# Substitutions in an antibody Fv against a bleomycin resistance protein

The surface this antibody covers on the Bacteroidota bleomycin resistance protein consists of one face of a helix, together with neighbouring strands and loops. It is rich in charged side chains, with a few hydrophobic ones among them.

Target sequence: MLTAVNPKLPMRKAAITKRYYIEQLGFSLLSDYGKYLIFGKDEVEIHFFEFKDLDPHENYGQVYLRTDDIDGLYQSFLSSGVAIHPSAPLQTKPWGQREFSLLDPDYNLLTFGQAVV

Starting Fv: VH: DVQLQESGPSLVKPSQTLSLTCSVTGDSISSGRWSWIRKFPGNRLEYMGYVSDDDETGYNPSLKSRISITRDTSKNQYYLDLNSVTTEDTATYYCANNNQEYWGQGTLVTVSA VL: DIVLTQSPATLSVTPGNSVSLSCRASQSVLSLIHWYQQKSHESPRLLIKYSNERESGIPSRFRGRGRGTRFRLSINSVETEDFGMYFCQQVLEDLYTFGGGTKLEIK

Residues are numbered sequentially along each chain, not by an antibody scheme. The light chain lies over target K18, R19, I22 and E23 in the helix and L29 in a strand, while the heavy chain meets the target's stretch from D32 to K35. All structures here are predicted, and every effect is computed from them rather than measured.

## 1. Light-chain L92P and E93V

In CDR-L3, L92 rests against target K18 and R19 and makes a backbone hydrogen bond to K18, while E93 forms a salt bridge with R19. It would seem that L92P with E93V leaves predicted affinity far below that of the starting design. The mutant cannot be placed reliably on the target. Proline may distort the loop and valine cannot form the salt bridge, but their effects are inseparable here.

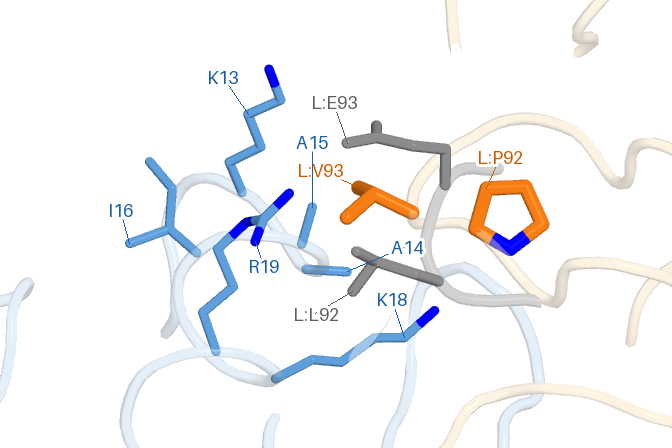
Light-chain L92P and E93V laid onto the earlier pose, with old side chains gray, new ones orange, and target residues including A15, K18 and R19 blue. The close-ups each come from a single predicted structure, whose polar contacts are dashed; a bond that most other predictions lack is treated as absent in the text.

## 2. Light-chain L30R

L30, in CDR-L1, lies against target R19, I22 and E23. Against the starting design, L30R comes out far worse in predicted binding. No dependable pose emerges, but a long cation probably suits neither the target's hydrophobic I22 nor its positive R19.

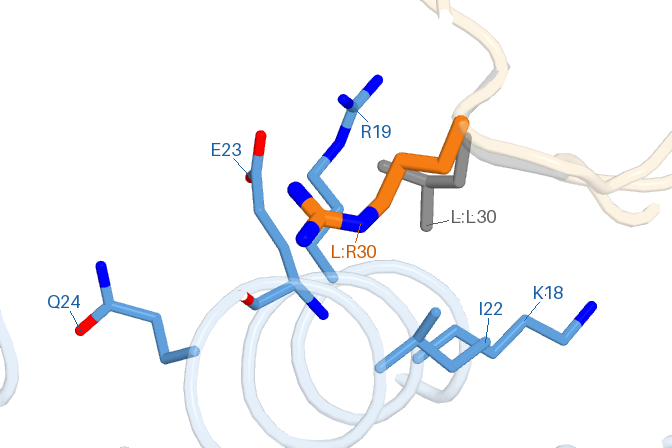
Light-chain L30R laid onto the earlier pose, beside target R19, I22 and E23.

## 3. Heavy-chain G32Y

G32, in CDR-H1, only grazes target Y33. Following G32Y, predicted binding is enhanced, and this mutant becomes the best design so far. The tyrosine packs against target Y33, presumably burying surface that glycine leaves exposed.

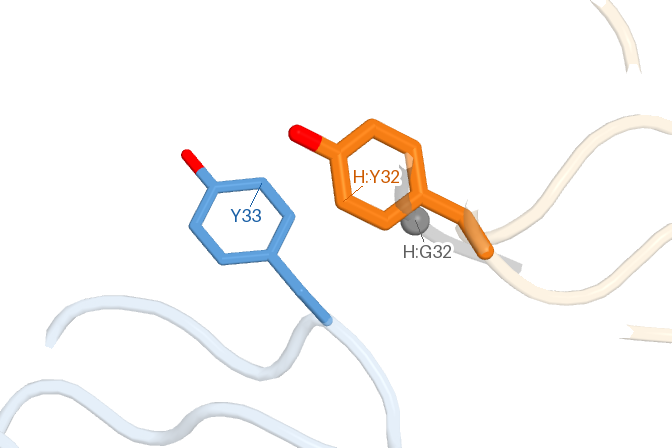
Heavy-chain G32Y beside target Y33.

## 4. Heavy-chain Y32N

This substitution exchanges the ring lying against target Y33 for a small amide. Y32N appears to impair modelled binding, so tyrosine stays. Asparagine still contacts Y33, which suggests that a broad aromatic face offers more than contact alone.

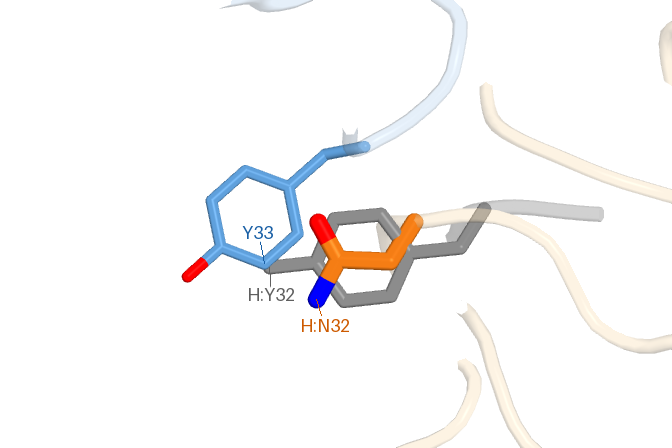
Heavy-chain Y32N beside target Y33.

## 5. Light-chain L30H

Histidine replaces the leucine resting on target R19, I22 and E23. With L30H, the predicted association seems to deteriorate sharply, and leucine is retained. The binding geometry becomes uncertain; a flat, polar ring may fit this patch of helix less well than an aliphatic group.

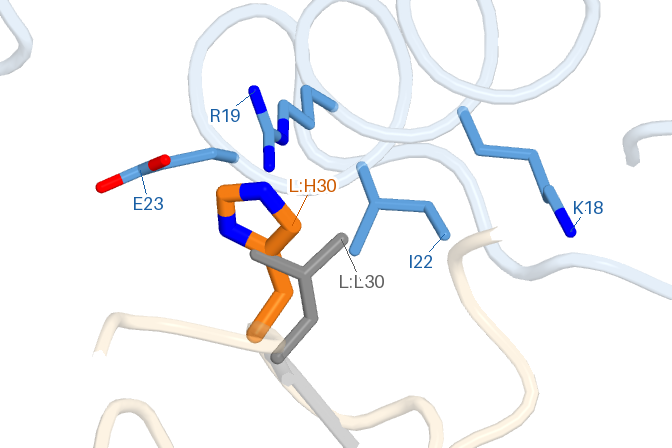
Light-chain L30H with target K18, R19, I22 and E23.

## 6. Heavy-chain R33I and light-chain E93I

Heavy-chain R33, in CDR-H1, forms a salt bridge with target D32, whereas light-chain E93 now only brushes target R19. The effect of R33I with E93I on computed binding is negative, and neither is kept. There is no trustworthy pose to inspect. Losing the bridge to D32 is a plausible cause, although either substitution could contribute.

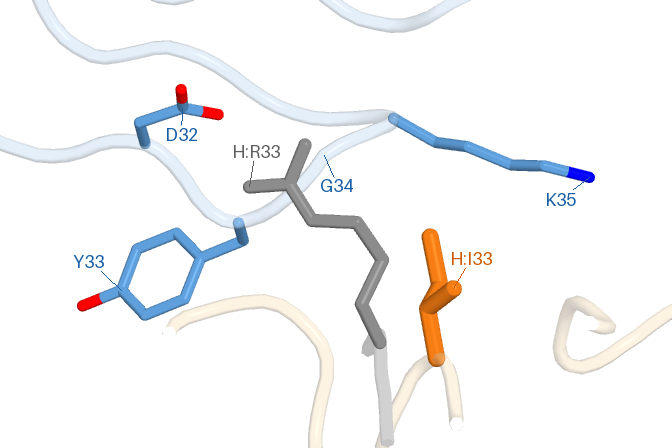
Heavy-chain R33I with target D32, Y33, G34 and K35.

## 7. Heavy-chain D53Y

D53, in CDR-H2, sits against target K35 and makes a backbone hydrogen bond to it. It would seem that D53Y leaves predicted affinity about where it was, so aspartate stays. Tyrosine keeps the packing but loses the hydrogen bond. Changes elsewhere may compensate: heavy-chain D54 settles against K35, and light-chain S28 gains a backbone hydrogen bond to target R19.

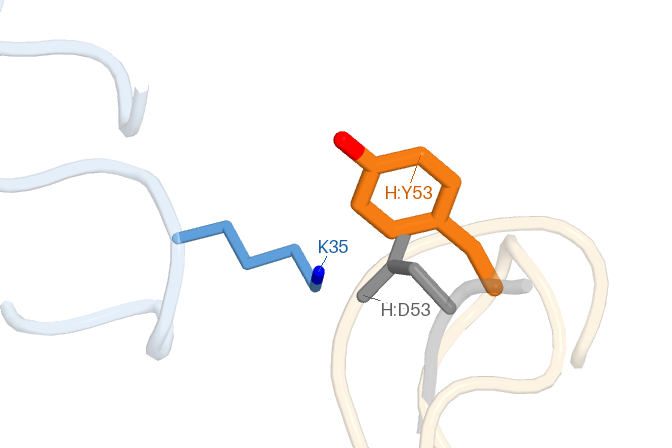
Heavy-chain D53Y beside target K35.

## 8. Heavy-chain N98S and light-chain S28Y

N98, in CDR-H3, hydrogen-bonds to the backbone of target D32, and S28, in CDR-L1, scarcely reaches target R19 and E23. Compared with the best design so far, the double mutant is predicted to bind far worse and is dropped. Its placement is unresolved. Serine may be too short to reach the target backbone, tyrosine may crowd the helix, or both.

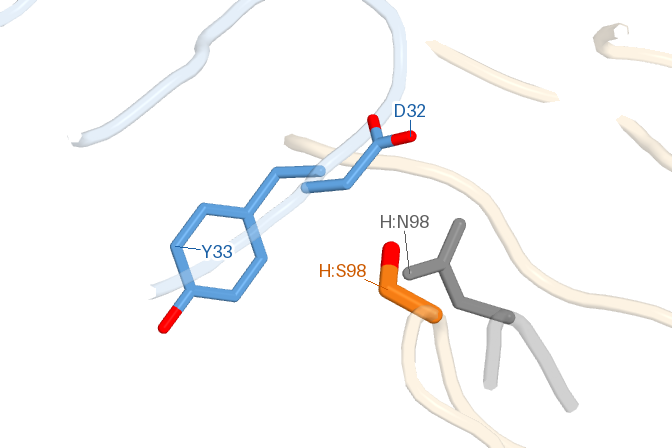
Heavy-chain N98S with target D32 and Y33.

## 9. Heavy-chain E56D and N99S

E56, in CDR-H2, lies against target K35 and forms salt bridges with K35 and K52, but is also near the target's like-charged E50. N99, in CDR-H3, has no persistent target contact. Following E56D and N99S, computed binding is enhanced, and both are carried forward.

Aspartate keeps the K35 contacts, loses the K52 bridge and remains near E50, while heavy-chain R33 gains a hydrogen bond to the backbone of target D32. The loops may seat better, but neither substitution can take the credit alone.

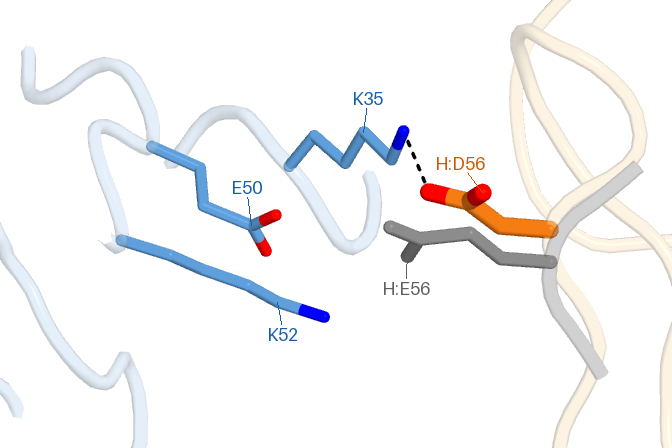
Heavy-chain E56D with target K35, E50 and K52.

## 10. Heavy-chain Y32E and light-chain V91S

Heavy-chain Y32 leans on target Y33, and V91, in CDR-L3, makes a backbone hydrogen bond to target K18. Together, Y32E and V91S appear to impair predicted binding, and both are set aside.

Serine preserves the bond to K18, but glutamate finds no stable partner, and heavy-chain R33 loses its salt bridge and hydrogen bond to target D32. New links from heavy-chain D56 to target K52 and from light-chain Q27 to target R19 evidently do not compensate. This points toward disruption of CDR-H1, without excluding a cost from V91S.

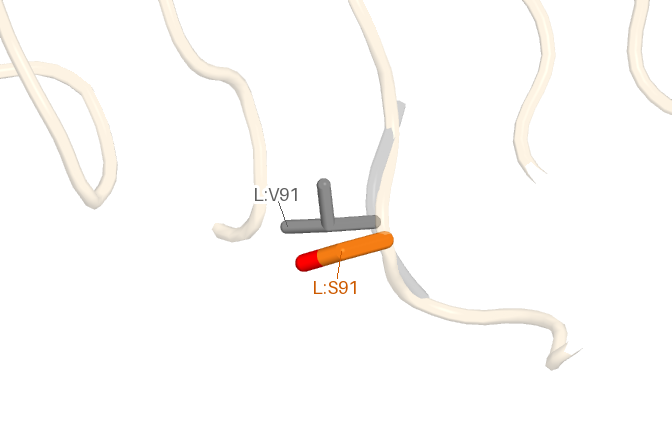
Light-chain V91S, with no target residue near enough to be drawn.

## 11. Light-chain L30V

Valine shortens the side chain that meets target R19, I22 and E23. With L30V, the modelled association seems to improve, making this the best design so far. Valine touches the same residues, so the contacts alone do not explain the gain. Alongside the arginine and histidine mutants, it suggests a preference for a compact aliphatic group.

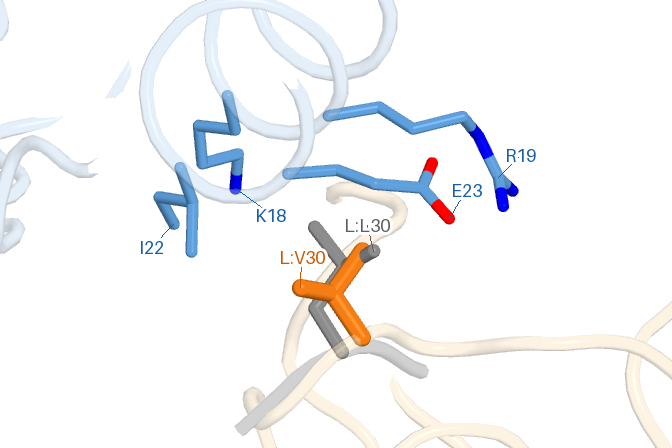
Light-chain L30V with target K18, R19, I22 and E23.

## 12. Heavy-chain R33Q

R33 now engages both the carboxylate and the backbone of target D32, and lies against target G34. The effect of R33Q on predicted binding is negative, so arginine stays. Glutamine keeps only the G34 contact, probably because it lacks the charge and reach to hold D32.

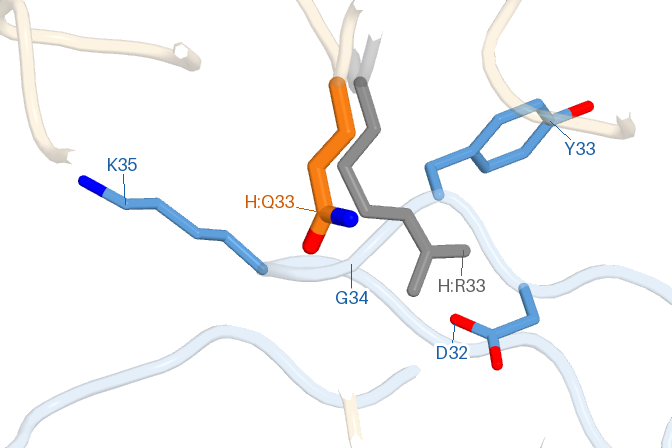
Heavy-chain R33Q with target D32, Y33, G34 and K35.

## 13. Heavy-chain D53E

This substitution lengthens the acidic residue that packs against target K35 and makes a backbone hydrogen bond to it. It would seem that D53E leaves computed affinity essentially unchanged, and it is not adopted. Glutamate makes only glancing contact with K35. As with tyrosine, the hydrogen bond looks dispensable.

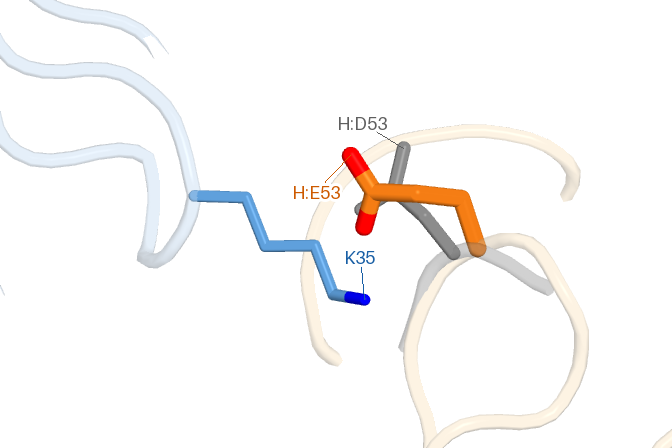
Heavy-chain D53E beside target K35.

## 14. Heavy-chain D56E and light-chain Y50M

D56 packs and pairs with target K35, while Y50, in CDR-L2, covers target L29. Relative to the best design so far, predicted binding with D56E and Y50M is far worse, and neither is kept.

Glutamate regains the bridge to target K52, methionine still touches L29, and heavy-chain N98 adds packing against target Y33, so the contacts do not account for the drop. Methionine may be a poor stand-in for the ring, but the mutant also reverses part of an earlier favorable pair.

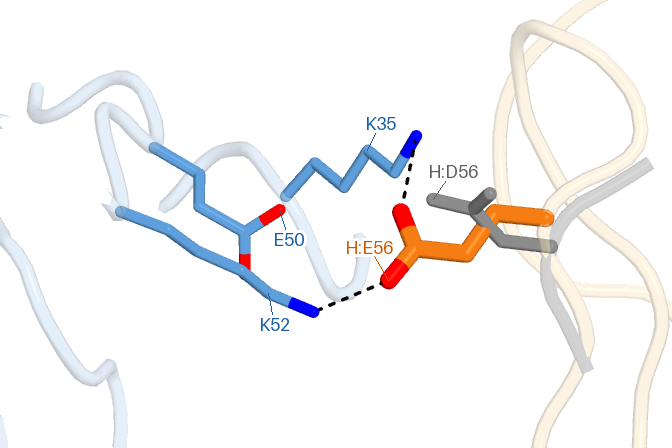
Heavy-chain D56E with target K35, E50 and K52.

## 15. Light-chain L92N

L92 now rests on target A15 and retains its backbone hydrogen bond to target K18. L92N appears to impair predicted binding severely, so leucine stays. The mutant has no well-defined position on the target. Since asparagine could in principle make the same backbone bond, the likelier loss is leucine's hydrophobic packing.

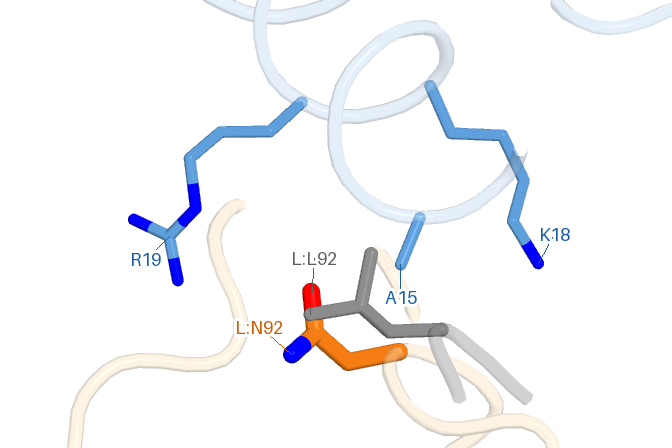
Light-chain L92N with target A15, K18 and R19.

## The final design and what this target wants

The best design overall is mutant 11, carrying heavy-chain G32Y, E56D and N99S and light-chain L30V. It is predicted to bind far better than the starting Fv, with a confidently modelled interface.

Final Fv: VH: DVQLQESGPSLVKPSQTLSLTCSVTGDSISSYRWSWIRKFPGNRLEYMGYVSDDDDTGYNPSLKSRISITRDTSKNQYYLDLNSVTTEDTATYYCANNSQEYWGQGTLVTVSA VL: DIVLTQSPATLSVTPGNSVSLSCRASQSVVSLIHWYQQKSHESPRLLIKYSNERESGIPSRFRGRGRGTRFRLSINSVETEDFGMYFCQQVLEDLYTFGGGTKLEIK

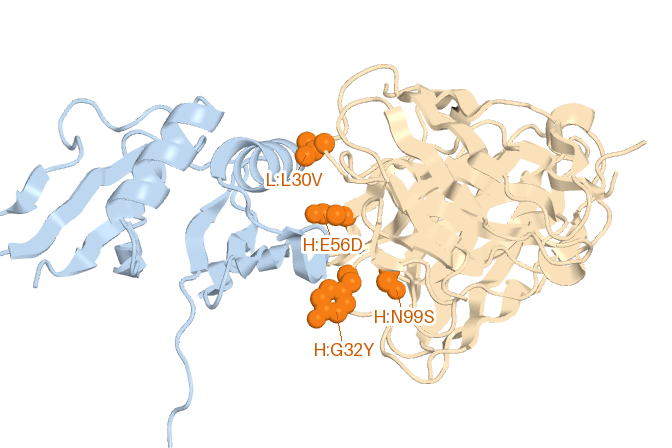
The final complex, with the target pale blue, the binder pale orange, and side chains that differ from the start as orange spheres.

Over the target helix, the predictions favor aliphatic side chains: a compact valine at light-chain 30 against R19, I22 and E23, and leucine at light-chain 92 against A15. Light-chain L32 and Y50 extend this cover to target L29, while light-chain V91 and L92 hold target K18 through backbone hydrogen bonds.

On the heavy chain, they favor an aromatic ring at 32 against target Y33 and arginine at 33 to grip target D32. Heavy-chain D56 with S99 is the preferred pairing, with the aspartate facing target K35. Heavy-chain N98 and light-chain Y50 look worth preserving, though neither is tested alone, whereas heavy-chain 53 tolerates both tyrosine and glutamate.

The predictions argue against polar or charged replacements at light-chain 30 and 92, against giving up the ring or the arginine in CDR-H1, and against assuming that an extra salt bridge, such as the one to target K52, makes a better design.